A binder for this site on the DUF4440 domain-containing protein from Ascaridoidea has to cover exposed nonpolar side chains while accommodating the charged groups and loop backbone that lie among them. The binder here is a 124-residue nanobody, numbered sequentially along its chain, as is the target. All structures and binding outcomes below are computed predictions, and none comes from an experiment.

Target sequence: MKGIAEIQKLHDDLGALRKAGKYEEALKHCTEDCYFMTPLKSSYSAKEALEVAKNPVVQEYSKADSKVTVDDVKVTGDFAADRGHFVIQKDGEKKGSYLAIWKKDGDSWKLAAICFNFTMEQ

Starting nanobody: QVQLVESGGGLVQTGDSLRLSCAASGRTSSILSMGWFRQAPGKERELVAAIFTFDGSTYYADFAKGRFTISRDNAKNMLYLRMSSLKPEDTAVYYCAASRVLLLESTDGDDEYWGQGTQVTVSS

Each design makes a single substitution in the best design so far, initially the starting nanobody, and is compared with it.

Does Y59D, in CDR2, send predicted binding up, down or leave it flat?

Result: Down, sharply. The binder's Tyr59 lies against the target's Pro56, Val57 and Glu60, whereas the Asp variant cannot be placed reliably on the target. Losing a broad ring and bringing a negative charge near Glu60 are both plausible causes.

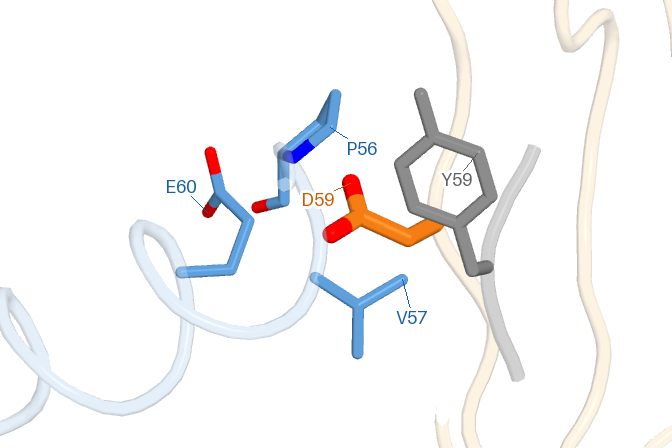
Y59D beside Pro56, Val57 and Glu60, with the old side chain gray, the new one orange and target residues blue. These views use one predicted model apiece and draw its polar contacts as dashes; the text goes by what most predictions agree on, which may be fewer bonds.

Is the nanobody expected to bind better or worse with L103F in CDR3?

Result: Worse. Leu103 forms a backbone hydrogen bond with the target's Leu40 and nestles among Leu40, Asn55, Val57 and Val58. With Phe, the modelled binding arrangement becomes uncertain, perhaps because a rigid ring fits this space poorly.

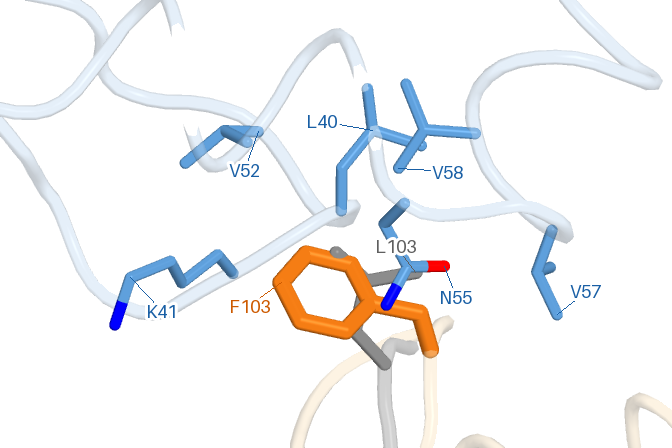
L103F among the target's Leu40, Asn55, Val57 and Val58.

Does F54W, in CDR2, do anything to predicted binding?

Result: Not really. Phe54 rests on the target's Phe118, and Trp keeps that contact while also reaching Met120. The extra surface brings no clear benefit, so Phe stays.

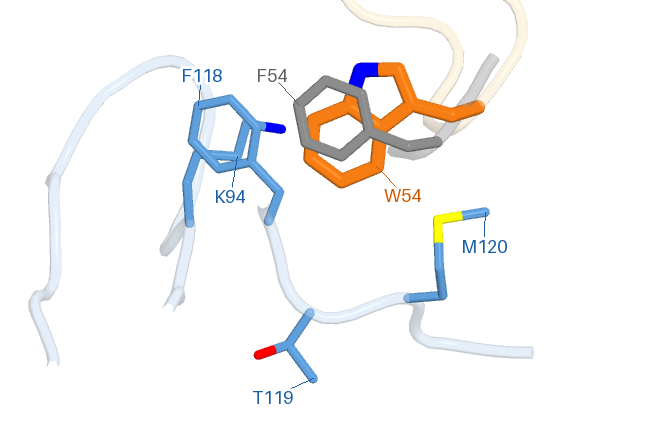
F54W near the target's Phe118 and Met120.

Up, down or flat: how does L102Y, in CDR3, affect computed binding?

Result: Flat. Leu102 contacts the target's Pro39, Leu40 and Phe118, and its backbone hydrogen-bonds to Pro39. Tyr shifts that bond to Leu40 and adds one to the target's Tyr61, but packs only against Leu40. Gains and losses seem to cancel, and Leu is retained.

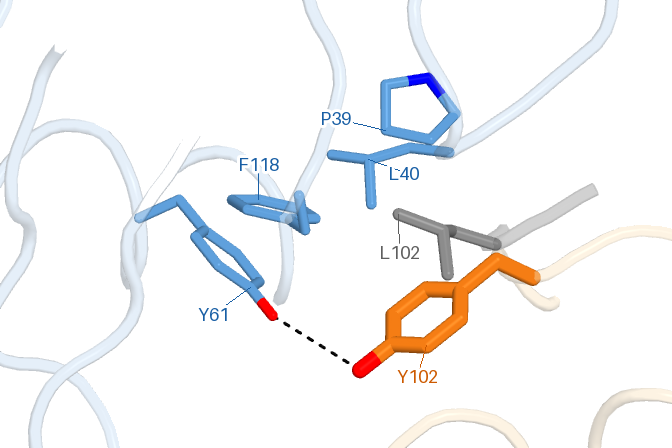
L102Y with the target's Pro39, Leu40, Tyr61 and Phe118.

Does E105F, in CDR3, leave predicted binding better or worse?

Result: Better. Glu105 only grazes the target's Lys41, while Phe settles against Lys41, Glu51 and Asn55. The binder's neighboring Leu104 also gains a backbone hydrogen bond to Asn55. A ring can lie along the hydrocarbon portions of polar side chains, and removing a negative charge near Glu51 may help too. This becomes the best design so far.

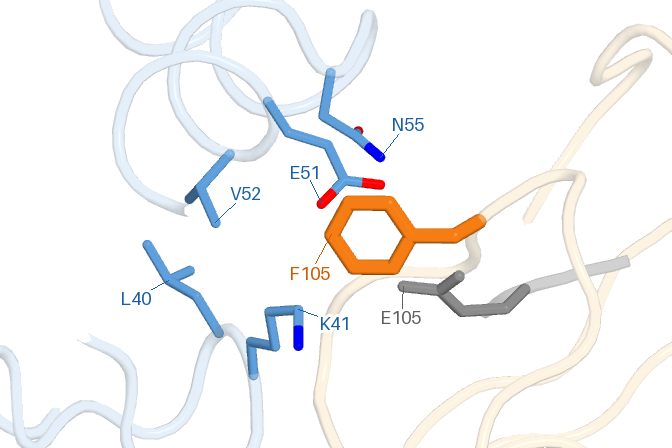
E105F beside the target's Lys41, Glu51 and Asn55.

Does G109D, also in CDR3, make any difference to modelled binding?

Result: Yes, it weakens it. Gly109 has no lasting contact with the target. Asp brushes the target's Lys41 without forming a salt bridge, and the binder's Phe105 loses its contact with Asn55. The loop may need glycine's flexibility here, and Gly is kept.

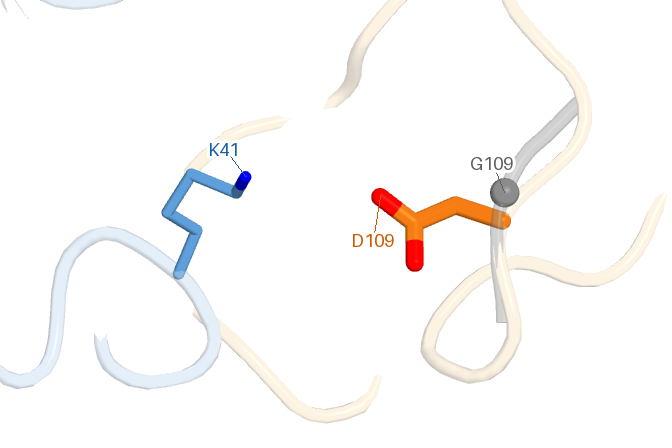
G109D near the target's Lys41.

With I31L in CDR1, is predicted binding up, down or flat?

Result: Flat. Neither Ile nor Leu engages the target steadily. The binder's Phe54 moves from the target's Phe118 to Met120, exchanging one nonpolar partner for another. Ile31 remains.

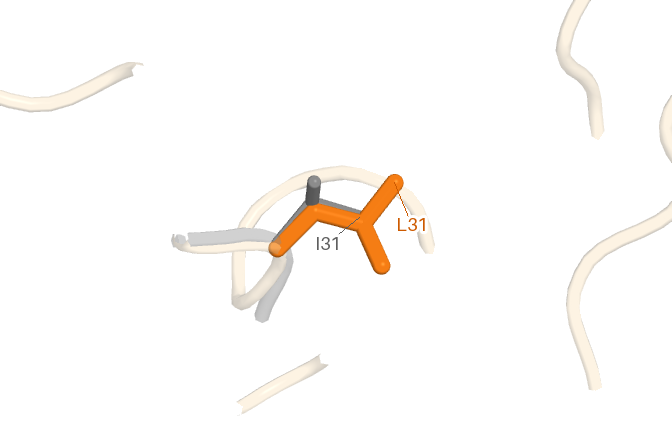
I31L, with no target residue close enough to be drawn.

Should V101G, in CDR3, make computed binding better or worse?

Result: Better. Val101 presses on the target's Leu40 and Lys41, whereas Gly only skims Pro39, Leu40 and Lys41. The binder's Leu102, however, gains a backbone hydrogen bond with Leu40, and its Asp111 now packs against the target's Ser42, although Phe54 loses contact with Phe118. Removing the side chain probably lets the two backbones pair more closely. Gly101 is carried forward alongside Phe105.

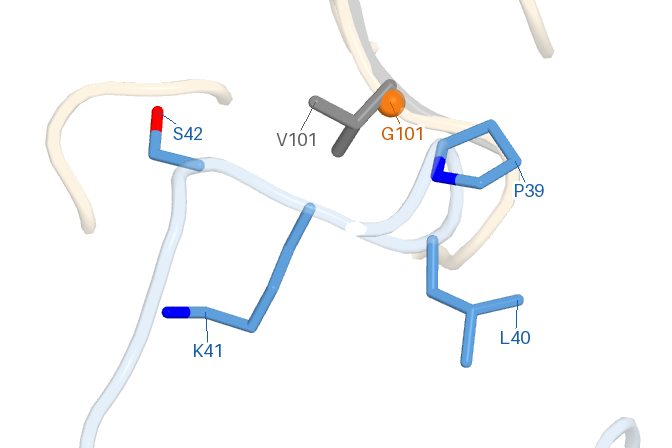
V101G beside the target's Pro39, Leu40, Lys41 and Ser42.

Does F105Y change predicted binding at all?

Result: Not appreciably. Phe105 by now touches the target's Lys41, Glu51, Val52 and Asn55. Tyr keeps only Lys41, while the binder's Phe52 picks up the target's Tyr61. That new contact may offset the losses, but Phe105 stays.

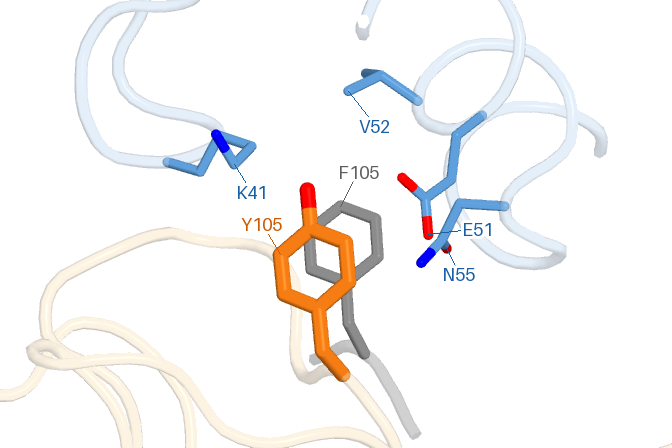
F105Y with the target's Lys41, Glu51, Val52 and Asn55.

Which way does L102W move modelled binding: up, down or neither?

Result: Down, by a wide margin. Trp preserves Leu102's backbone hydrogen bonds to the target's Pro39 and Leu40 and its packing against Leu40 and Phe118, trading side-chain contact with Pro39 for Tyr61. The binder's Phe54 even regains Phe118. These contacts do not account for the drop; since Tyr was tolerated earlier, the still bulkier double ring may crowd the site.

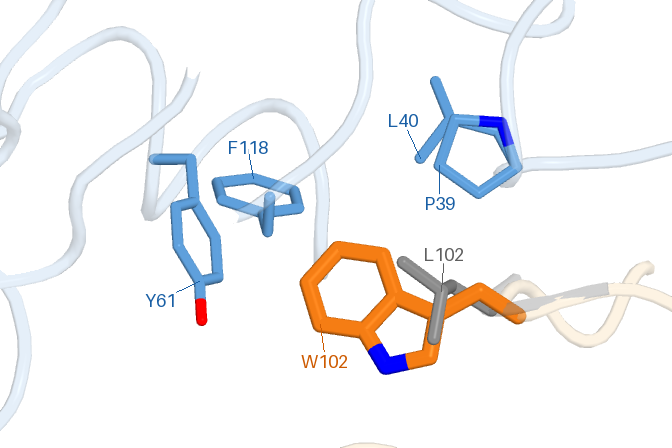
L102W among the target's Pro39, Leu40, Tyr61 and Phe118.

Is binding predicted to be better or worse with F54Y?

Result: Worse. In the best design so far, Phe54 has no stable partner on the target, while Tyr reaches the target's Met120. The added contact does not explain the decline. Because the larger Trp was neutral earlier, the hydroxyl is a likelier cause than size.

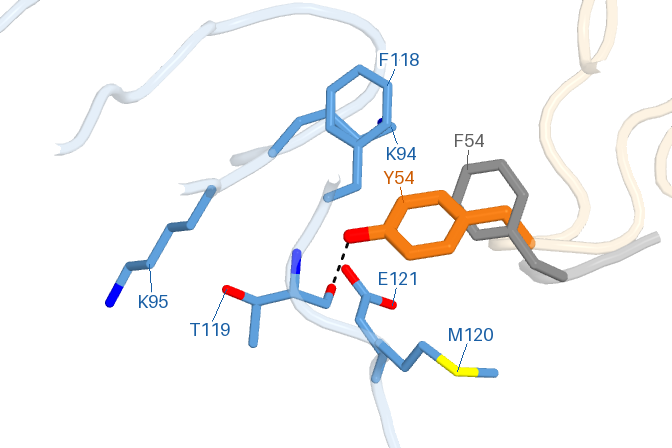
F54Y near the target's Lys94, Phe118 and Met120.

Does Y59L have any effect on computed binding?

Result: Yes, it weakens it greatly. In place of Tyr59's contacts with the target's Pro56, Val57 and Glu60, there is no dependable modelled complex. Leu is uncharged and nonpolar, yet it shows the same problem as Asp, which suggests that tyrosine's own shape and reach matter.

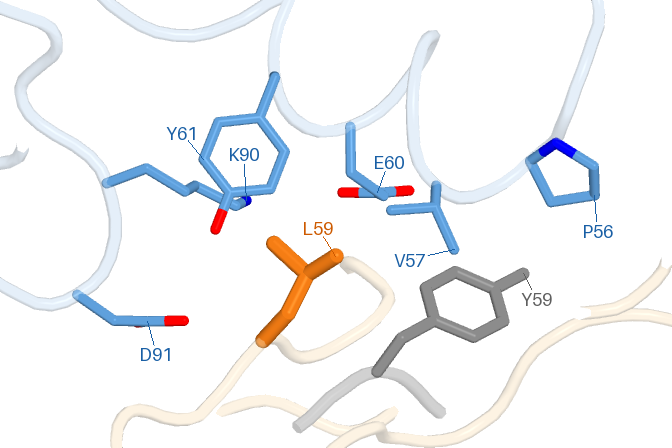
Y59L beside the target's Pro56, Val57 and Glu60.

Up, down or flat: what does L32V, in CDR1, do to predicted binding?

Result: Down, steeply. Leu32 just reaches the target's Pro39, and Val makes no steady contact. A salt bridge between the binder's Lys65 and the target's Glu60 also disappears. These changes hardly explain so large an effect; the shorter side chain may support the neighboring loops less well.

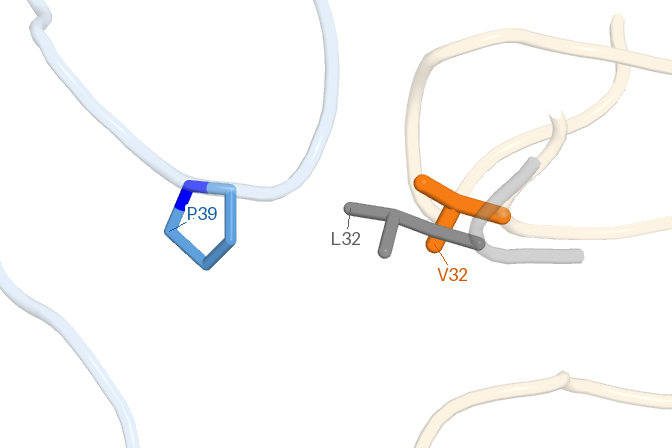
L32V near the target's Pro39.

Does F52Y, in CDR2, leave expected binding better or worse?

Result: Much worse. Phe52 lightly touches the target's Val57, Tyr leans on it more fully, and the binder's Phe54 gains the target's Lys94. But the binder's Lys65 loses its salt bridge to Glu60, Leu103 loses Asn55, and Phe105 loses Glu51. Making room for the hydroxyl may shift the nanobody across the site.

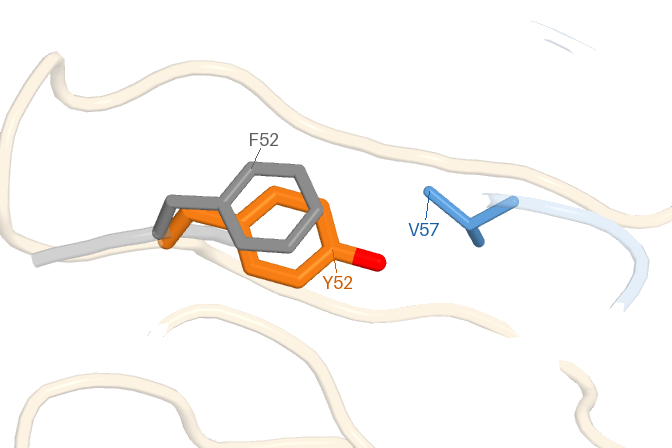
F52Y beside the target's Val57.

Does F105H do anything to modelled binding?

Result: Yes, it weakens it. Phe's packing against the target's Lys41, Glu51, Val52 and Asn55 gives way to a backbone hydrogen bond with Asn55. The binder's Leu104 loses its own bond to Asn55, and Asp111 no longer packs against the target's Ser42. The smaller, more polar ring appears to cover this patch less well than Phe or Tyr.

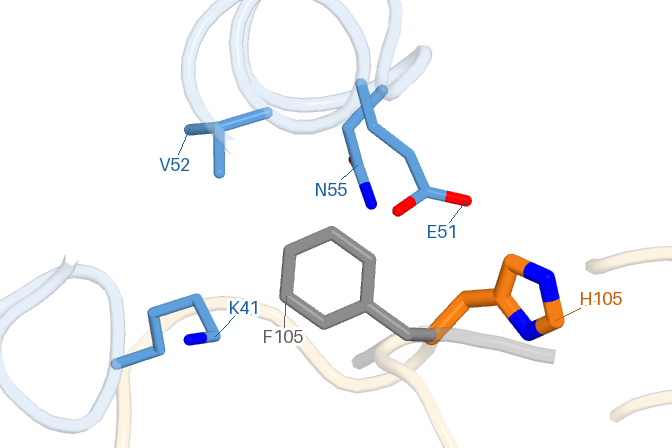
F105H with the target's Lys41, Glu51, Val52 and Asn55.

With L32Y, does predicted binding go up, go down or stay flat?

Result: Up. Tyr gives up Leu32's faint contact with the target's Pro39 and forms no steady one of its own. The binder's Phe54 now engages the target's Lys94 and Phe118. Against that, its Asp55 comes near the like-charged Asp91, Leu103 loses Asn55 and Val58, and the Lys65 salt bridge to Glu60 breaks. That bridge is also lost with Val32, so it cannot explain their opposite outcomes. A larger residue may instead brace the binder's loops. Tyr32 is adopted.

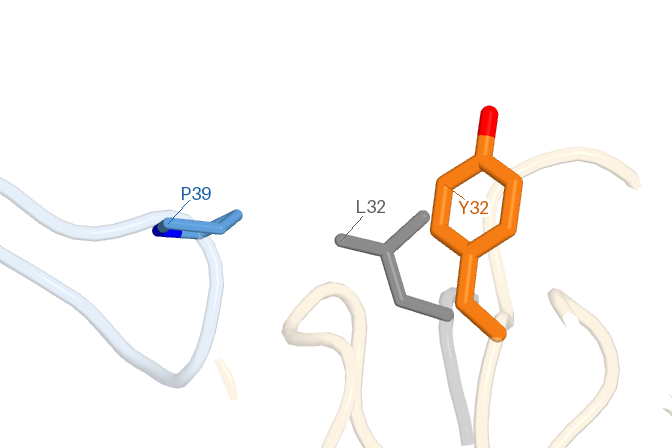
L32Y near the target's Pro39.

The best design overall combines E105F, V101G and L32Y. It has a confidently modelled interface and is predicted to bind far better than the starting nanobody.

Final sequence: QVQLVESGGGLVQTGDSLRLSCAASGRTSSIYSMGWFRQAPGKERELVAAIFTFDGSTYYADFAKGRFTISRDNAKNMLYLRMSSLKPEDTAVYYCAASRGLLLFSTDGDDEYWGQGTQVTVSS

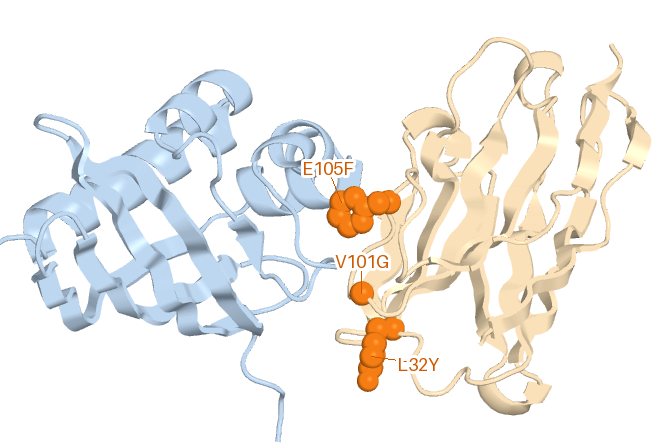
The final complex, with the target pale blue, the binder pale orange and the side chains that differ from the start as orange spheres.

For this target, the predictions favor a CDR3 that pairs its backbone with the target's Pro39 and Leu40. That calls for Gly at binder position 101 and Leu at 102 and 103, with Tyr tolerated at 102. Position 105 does best with Phe or Tyr, and Phe covers the patch around the target's Lys41, Val52 and Asn55. Nearby, the binder's Leu104 and Asp111 hydrogen-bond to Asn55 and Ser42.

In CDR2, the predictions favor Tyr59 across the target's Pro56, Val57 and Glu60, Phe52 against Val57, and Phe or Trp at 54 near Phe118. The binder's Asp55 supplies a salt bridge to Lys94, though no substitution tests it. Position 32 prefers a large ring, apparently for indirect reasons.

The predictions argue against replacing Tyr59 with Asp or Leu, adding a hydroxyl at 52 or 54, and introducing Trp102, Phe103, His105, Asp109 or Val32. An added contact is not enough on its own, so each substitution needs to be judged by what happens across the whole interface.